A phenylalanine in a loop of the target sits among leucines and an isoleucine, forming a nonpolar patch with charged residues nearby. The target comes from a Desulfocurvibacter africanus response regulator containing CheY-like receiver, AAA-type ATPase and DNA-binding domains, and the design is a 68-residue minibinder.

Target sequence: MPISVLVLDSEKVFQTSVARKLRLHDIRVLTRPGFEGLKPILESLRFDALLLDAALLRASLDPLRAVLAAHPAMAVILTASSEDAAVVRQTSALVAECLVKPIHPDTLLASVERHAGEKPECAD

Starting binder: SEEEVEKIAEEIAKLVVGGPEAEDLIIAIIAAIMFVFGIDDEKLLERLERKAKKKLKKLKKKRKLKKQ

This is the structural model for those sequences.
């Protein structure tokens, strides 16, 4: 089955670029600008990874904690600008990886494939 | 086509209008359909979402007037 990724990022240019790159590598992608409507999406669709912009967590980490509690098998990969160093520090134990913008498309693809395509311990 | 978009938006709004958190369900239904069918058109998704929310507001107004 192909890898499936949910991308949460409010910047449409970044969101579109990421989705295009991942789809070229046979990865199914859904993009959303934020957490609105996400609970029923995650209840009806299964994703191997969540690619999450740290800017969406500036007000609170509660949405991330809720997602992880409800969907513990989904890997969260955080993307962050230097402005979000505090969010990065606060989430370091919760996320699978943090990528600091600007992110080369190949680095992003490798992170997704590392955490979503190969479940831990099964690949060895 | 634009006619098909309007019709789909109306049907989604009708489906959810009587229930709780209808706007969240609009978002989820449209996203799920497009994801399952492999529709990658983000502009189409935004159009459908916007139109369905607009039609939902119209239907809620009609239902409120009928109950009076």
């Amino acid at each position: 089955m192909p890898i499936s990724v949910l991308v949460l990022d409010s910047e449409k240019v970044f969101q579109t670029s990421v989705a295009r790159k991942l789809r070229l590598h046979d990865i199914r992608v859904l993009t959303r600008p934020g957490f609105e409507g996400l609970k029923p999406i995650l209840e009806s669709l299964r994703f191997d990874a969540l690619l999450l912009d740290a800017a969406l967590l500036r007000a609170s980490l509660d949405p991330l904690r809720a997602v992880l509690a409800a969907h513990p098998a989904m890997a969260v990969i955080l993307t962050a600008s230097s402005e979000d160093a505090a969010v990065v520090r606060q989430t370091s134990a919760l996320v699978a990886e943090c990528l600091v913008k600007p992110i080369h498309p190949d680095t992003l693809l490798a992170s997704v494939e590392r955490h979503a395509g190969e479940k831990p311990e099964c690949a060895d | 086509s634009e006619e098909e978009v309007e019709k789909i938006a109306e049907e989604i709004a009708k489906l959810v209008v009587g229930g709780p958190e209808a706007e969240d369900l609009i978002i989820a239904i449209i996203a799920a359909i497009m994801f399952v069918f492999g529709i990658d058109d983000e502009k189409l998704l935004e159009r459908l979402e916007r139109k369905a929310k607009k039609k939902l507001k119209k239907l809620k107004k009609k239902r409120k007037l009928k109950k009076q």

Every structure and every effect on binding described here comes from computational prediction, not from measurement.

At the start, the binder's second helix lies across the site. Its Phe35 meets that loop phenylalanine, target Phe47, while its Ile27, Ala28, Ala31 and Ala32 cover the adjoining surface. Binder Asp40, Glu46, Glu49 and Lys53 form salt bridges with target Arg23, Lys12, Arg32 and Glu36, respectively. Each trial makes replacements in the template, meaning the best design so far, and is judged against it.

Would changing binder Ala32 to Ile make binding worse or better? Better, by prediction. Alanine reaches only target Leu45, whereas isoleucine also meets target Ile41 and Ser44, though binder Ala28 loses touch with Ile41. The larger, branched side chain probably fills spare room against the target's helix. Ile32 joins the template.

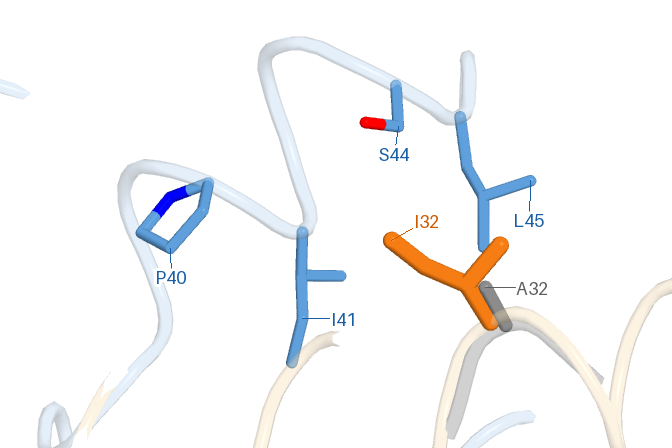
Binder Ala32 to Ile, with the old side chain gray, the new one orange, and target Pro40, Ile41, Ser44 and Leu45 blue. Here and below, any dashes link polar atoms that lie close in one sampled model; the text follows the consensus of the predictions, so the two can differ.

Which way does binding move with binder Glu46 to Leu and Glu49 to Met? Downward: predicted binding deteriorates. These third-helix positions give up their salt bridges to target Lys12 and Arg32. Leucine finds no lasting partner, methionine only grazes Arg32, and a bridge from binder Glu42 to target Arg23 also goes. Lost charge pairing is the likely cost, though neither replacement is isolated.

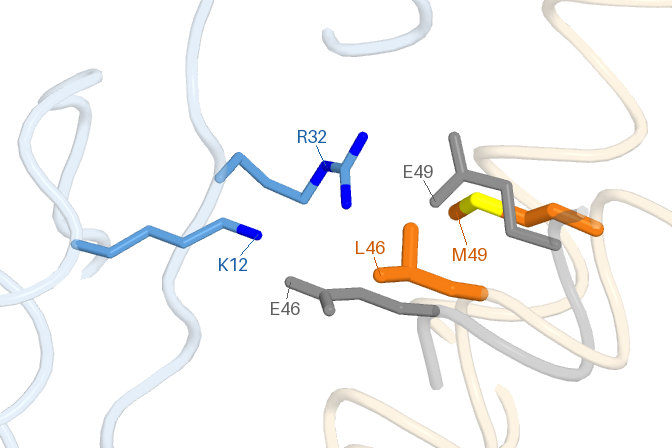
Binder Glu46 to Leu and Glu49 to Met, with target Lys12 and Arg32.

How is binding affected by binder Ile27 to Ala together with Phe35 to Gln? Very negatively, in the prediction. In the template, Ile27 rests on target Glu36 and Gly37, and Phe35 spans the nonpolar patch. The variant cannot be placed reliably, so its contacts are unknown, but removing two large hydrophobic groups plausibly leaves the helix too little grip.

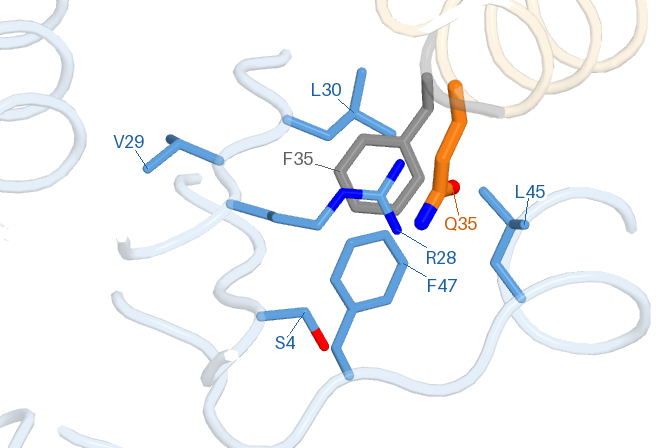
Binder Phe35 to Gln, overlaid on the template's pose, with target Arg28, Leu30, Leu45 and Phe47.

Would the binder with Glu4 to Leu bind more weakly than the template, or more strongly? More strongly, the prediction says. This first-helix position has no stable contact with the target before or after, so the contacts do not explain the gain. Leu4 is carried forward.

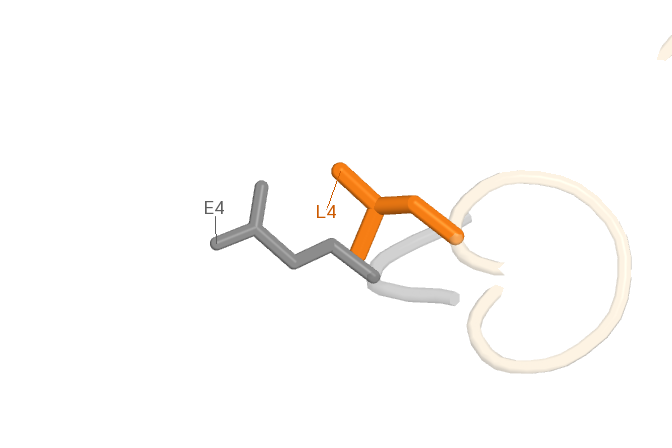
Binder Glu4 to Leu, with no target residue near enough to draw.

Is binding lower or higher after binder Met34 to Phe and Val36 to Thr? Higher, as modelled, and both enter the template. Position 34 has no steady partner either way, and threonine brushes target Arg28 and Leu45 just as valine does. Elsewhere, binder Asp24 no longer sits near the like charge of target Glu36, and binder Ile32 loses target Ile41. Reduced repulsion may help, but neither replacement can claim the credit alone.

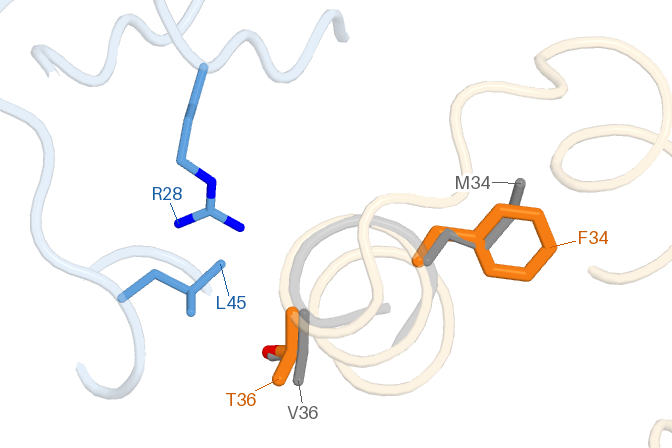
Binder Met34 to Phe and Val36 to Thr, with target Arg28 and Leu45.

Would binder Glu23 to Lys make binding worse or better? Neither, by prediction, so the template stands. A positive charge near target Glu36 sounds attractive, but the glutamate has no lasting contact in this template and the lysine only skims Glu36. Binder Asp24 also returns to the neighbourhood of that acid.

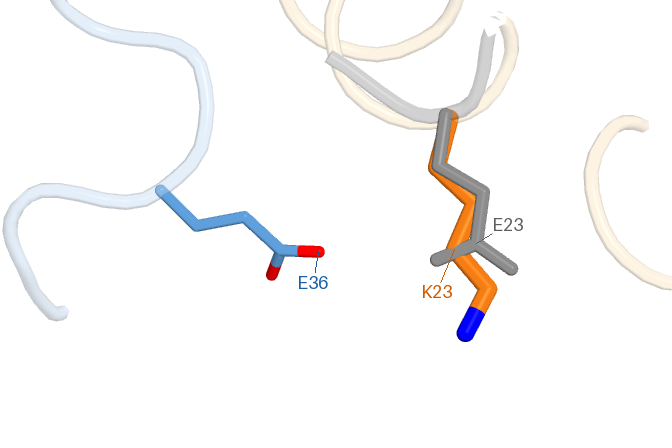
Binder Glu23 to Lys, with target Glu36.

In which direction does binder Ala31 to His shift binding? Downward, in the computed comparison. Alanine nestles against target Leu30 and Ile41. Histidine keeps both and adds a hydrogen bond to target Arg32, which binder Ile27 now touches too. Extra contacts need not mean a better fit: a bulky polar ring may be costly to bury where a methyl group suffices.

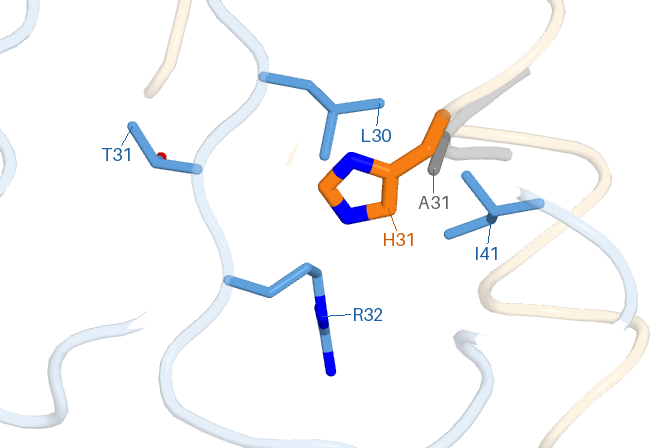
Binder Ala31 to His, with target Leu30, Thr31, Arg32 and Ile41.

How does binding respond to binder Glu23 to Lys combined with Glu42 to Asp? It doesn't, really, as far as the prediction goes. Lys23 finds no steady partner. Position 42, in the third helix, trades a glancing contact with target Lys12 for a salt bridge to target Arg23, while binder Asp24 again nears target Glu36. These effects may be small or may cancel, and neither replacement is kept from this trial.

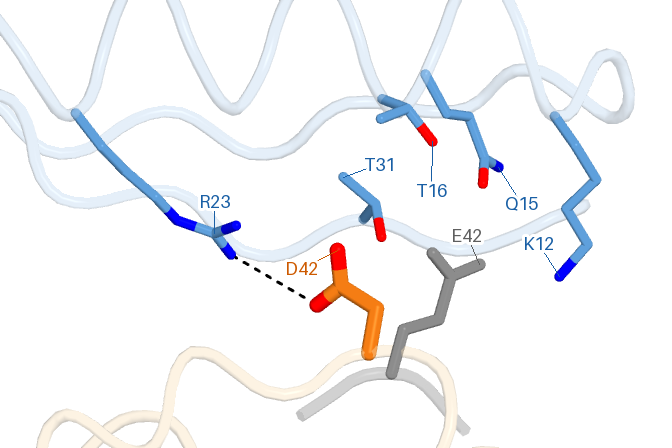
Binder Glu42 to Asp, with target Lys12, Gln15 and Arg23.

Would binder Lys62 to Glu give weaker or stronger binding than the template? Probably neither; the two are predicted to be roughly equal. Neither side chain engages the target from this spot late in the third helix, which may be why reversing the charge matters so little. Lys62 stays.

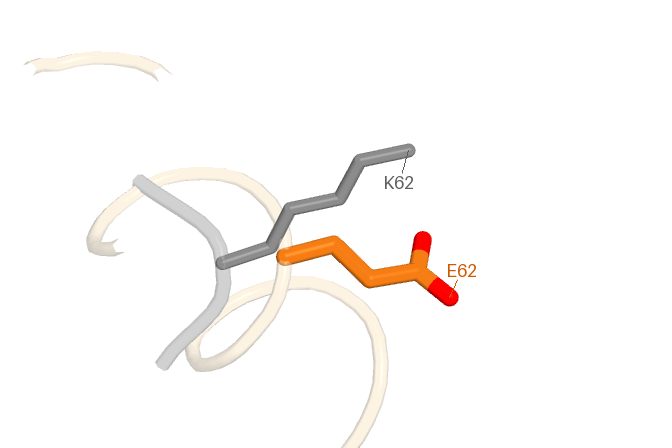
Binder Lys62 to Glu, with no target residue within drawing range.

Is binding lower or higher after binder Ile27 to Leu? Much lower, by prediction. Isoleucine covers target Glu36 and Gly37, but leucine keeps only Glu36, which binder Asp24 also approaches. Glycine has no side chain, so a partner must fit closely against its backbone. Isoleucine, branching nearer its own main chain, seems to supply a shape that its isomer cannot.

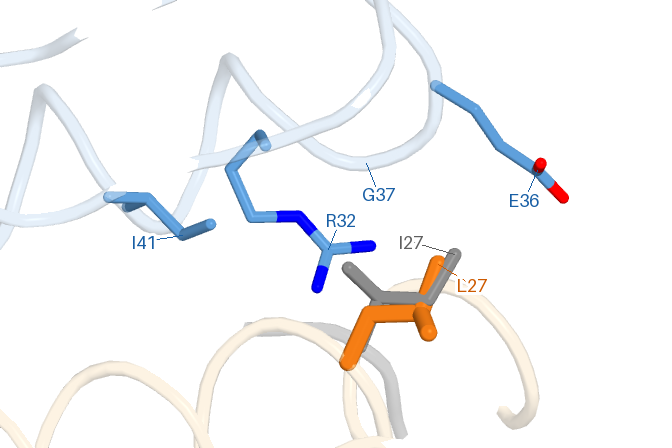
Binder Ile27 to Leu, with target Arg32, Glu36, Gly37 and Ile41.

Would binder Ile26 to Val with Glu42 to Asp make binding worse or better? Better, as computed, and both pass into the template. Position 26 has no regular target contact in either form. Asp42 again swaps a light touch on target Lys12 for a bridge to target Arg23, and binder Asp24 is back beside target Glu36. The bridge may help, but it brings no net gain alongside Lys23, so the credit stays with the pair.

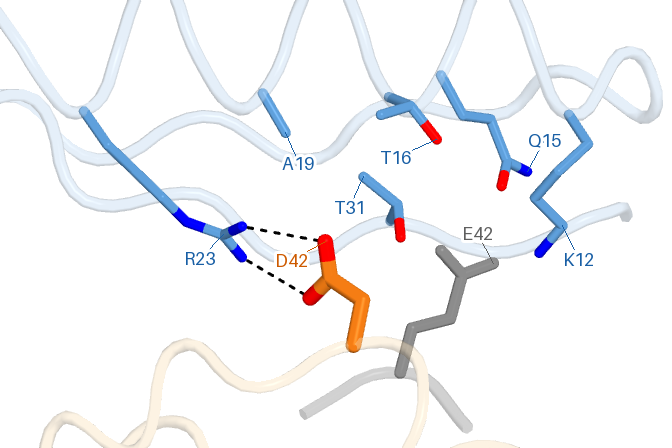
Binder Glu42 to Asp, with target Lys12, Gln15, Ala19 and Arg23.

Which way does binding go with binder Phe35 to Glu? Sharply downward, in the prediction. Phenylalanine lies against target Ser4, Arg28, Val29, Leu30, Leu45 and Phe47, with a backbone hydrogen bond to Arg28. Glutamate forms a salt bridge with Arg28 but otherwise holds only Leu45. The charge pair apparently cannot repay the loss of so much nonpolar packing.

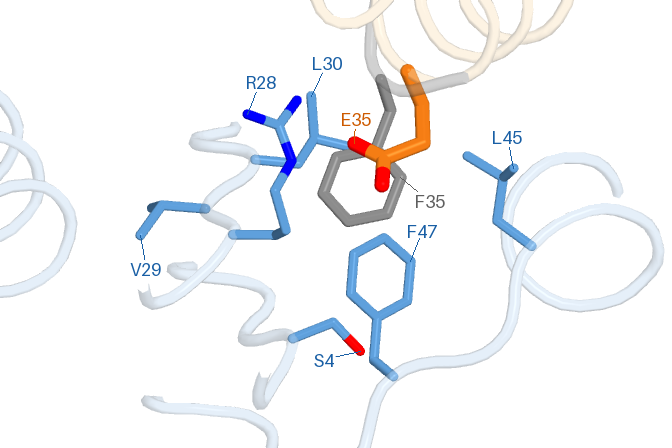
Binder Phe35 to Glu, with target Arg28, Leu30, Leu45 and Phe47.

How is binding affected by binder Ala28 to Met and Glu49 to Gln? Negatively, and by a wide predicted margin. In the template, Ala28 sits against target Pro40 and Glu49 pairs with target Arg32; the variant has no dependable placement. Methionine may crowd a tight spot, and glutamine lacks the charge for the bridge, but their shares cannot be separated.

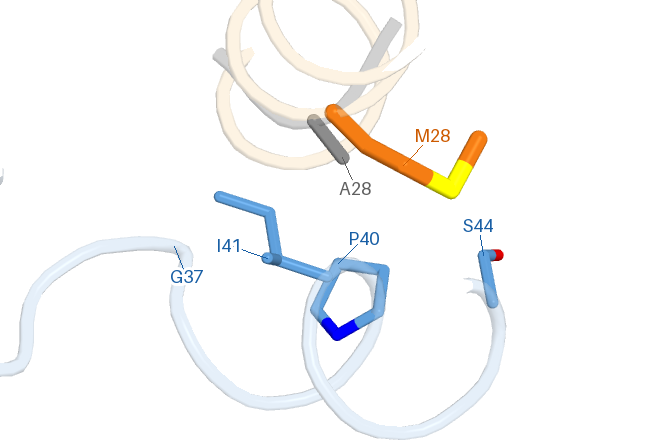
Binder Ala28 to Met, with target Gly37, Pro40, Ile41 and Ser44.

Would binder Phe35 to Gln, on its own, give weaker or stronger binding? Weaker is the expectation. Glutamine retains target Leu30 and Leu45 but loses the other contacts, including target Phe47 and the backbone hydrogen bond. The setback is smaller than with glutamate, perhaps because a nonpolar patch tolerates a neutral amide more easily than a charge.

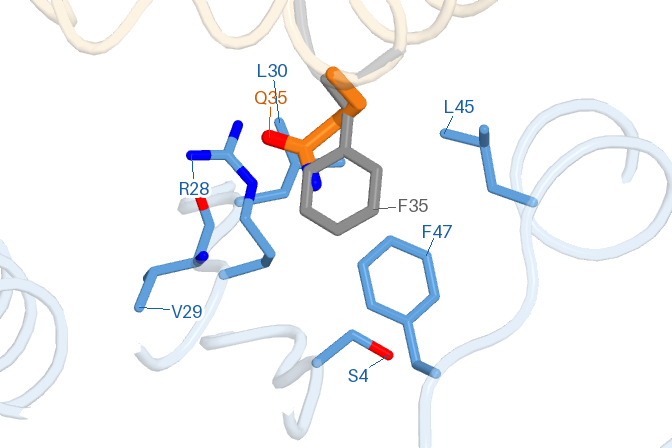
Binder Phe35 to Gln, with target Arg28, Leu30, Leu45 and Phe47.

Is binding lower or higher after binder Glu49 to Pro? Far lower, as modelled. The acid that pairs with target Arg32 is gone, and no trustworthy bound arrangement emerges. Proline also lacks the backbone hydrogen that a helix uses for bonding, so it may disturb the third helix and its other salt bridges.

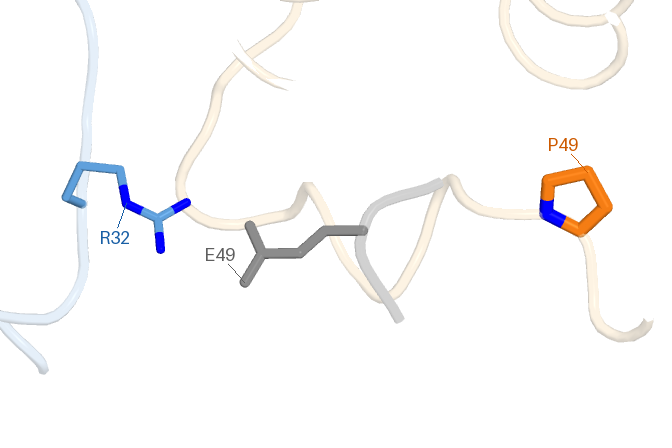
Binder Glu49 to Pro, overlaid on the template's pose, with target Arg32.

Would binder Ala31 to Gly plus Phe35 to Tyr make binding worse or better? Much worse, by prediction. Without alanine's methyl group, position 31 loses target Ile41 and hardly reaches target Leu30. Tyrosine keeps the backbone hydrogen bond but lets go of target Ser4 and Leu30. Together they probably leave Leu30 poorly covered, and glycine may loosen the helix as well.

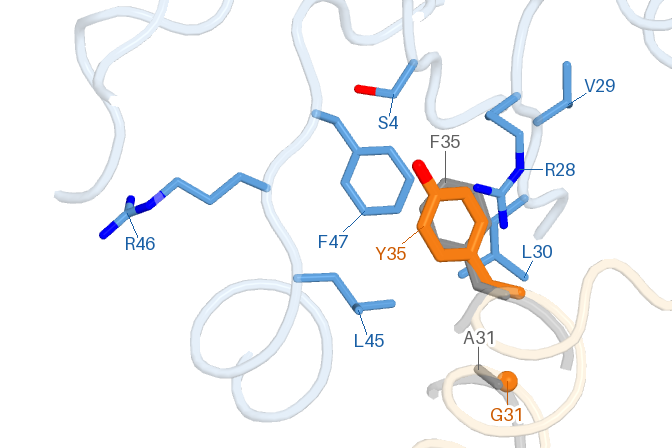
Binder Ala31 to Gly and Phe35 to Tyr, with target Arg28, Leu30, Leu45 and Phe47.

In which direction do binder Ile32 to Leu and Glu49 to Met take binding? Downward: computed binding weakens. Leucine holds target Leu45 but loses target Ser44, and methionine lies against target Arg32 with no charge to pair with it. Binder Ala28 regains target Ile41, apparently without making up the difference. Either replacement, or both, could be responsible.

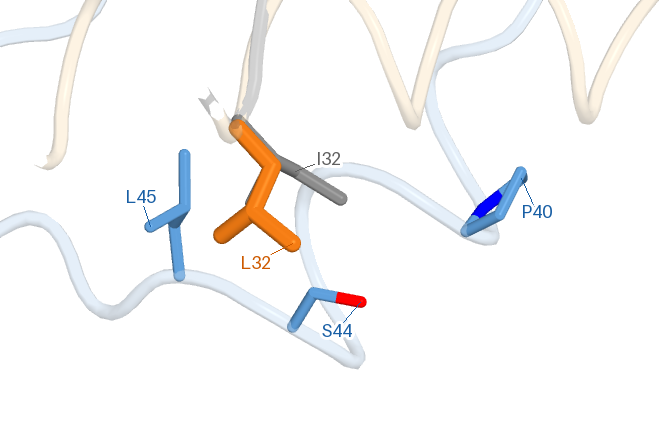
Binder Ile32 to Leu, with target Pro40, Ser44 and Leu45.

How does binder Ile27 to Arg affect binding? Very negatively, in the prediction. Arginine gains a salt bridge to target Glu36, but binder Lys53 loses its own bridge to that residue. The arginine also gives up target Gly37 and brings its positive charge near target Arg32. As with leucine, losing the fit on Gly37 may be central, here with repulsion added.

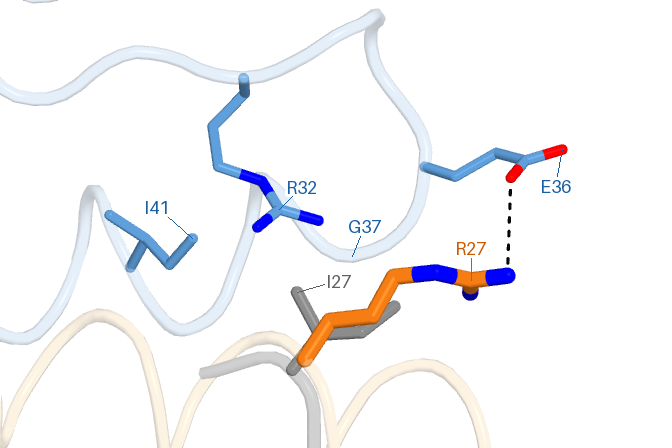
Binder Ile27 to Arg, with target Arg32, Glu36, Gly37 and Ile41.

Would binder Phe35 to Tyr alone give weaker or stronger binding than the template? Weaker, as predicted. Tyrosine preserves the ring's contacts except for target Ser4. Farther off, binder Leu25 gains target Pro40, while target Arg23 loses its packing with binder Asp40 and its bridge to binder Asp42. Accommodating the polar hydroxyl may shift the binder on the site.

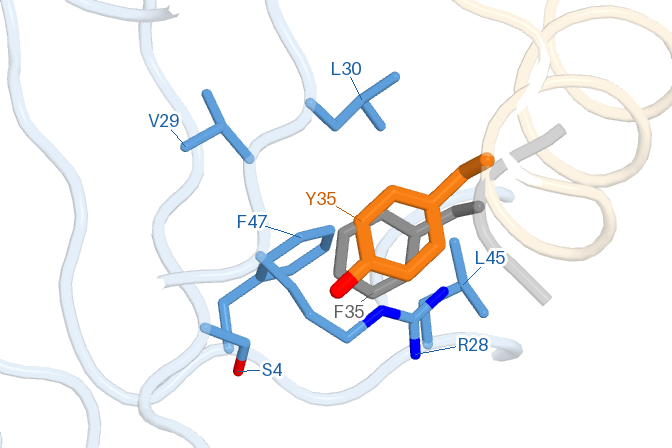
Binder Phe35 to Tyr, with target Ser4, Arg28, Leu30, Leu45 and Phe47.

The best design overall is the template carrying Glu4 to Leu, Ile26 to Val, Ala32 to Ile, Met34 to Phe, Val36 to Thr and Glu42 to Asp. It is predicted to bind far better than the start, and its interface is modelled with confidence.

Final binder: SEELVEKIAEEIAKLVVGGPEAEDLVIAIIAIIFFTFGIDDDKLLERLERKAKKKLKKLKKKRKLKKQ

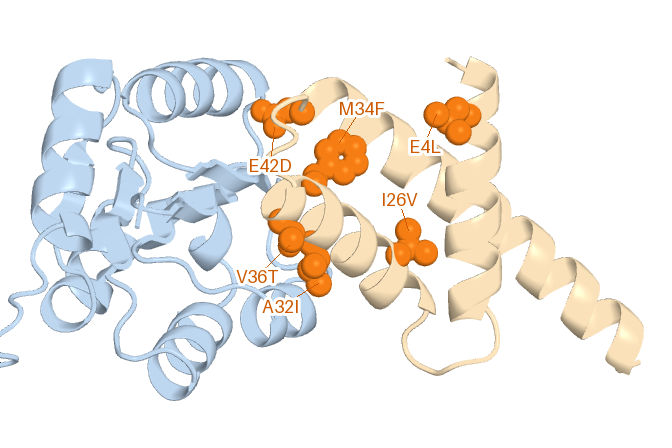
The whole final complex, with the target pale blue, the binder pale orange and side chains that differ from the start as orange spheres.

For this target, the predictions favor a helix with a closely fitted nonpolar face. Binder position 35 does best with phenylalanine on the patch around target Leu30, Leu45 and Phe47; tyrosine and glutamine fall short, and glutamate far short. Position 27 favors isoleucine over target Glu36 and Gly37, where even leucine fares badly, and position 32 favors isoleucine against target Ser44 and Leu45. Alanine suits binder position 31 and probably 28, though the evidence for 28 comes only from a paired replacement.

Around that face, the predictions favor complementary charges: acids at binder 40 and perhaps 42 for target Arg23, at 46 for target Lys12 and at 49 for target Arg32, with lysine at 53 for target Glu36. Support for these comes mostly from modelled contacts and combined replacements. Binder Leu4, Val26, Phe34 and Thr36 accompany predicted gains without a clear role at the interface. The things to avoid are proline or glycine in the contacting helices, bulk at the close-set alanines, and giving up snug nonpolar packing for a new salt bridge or hydrogen bond.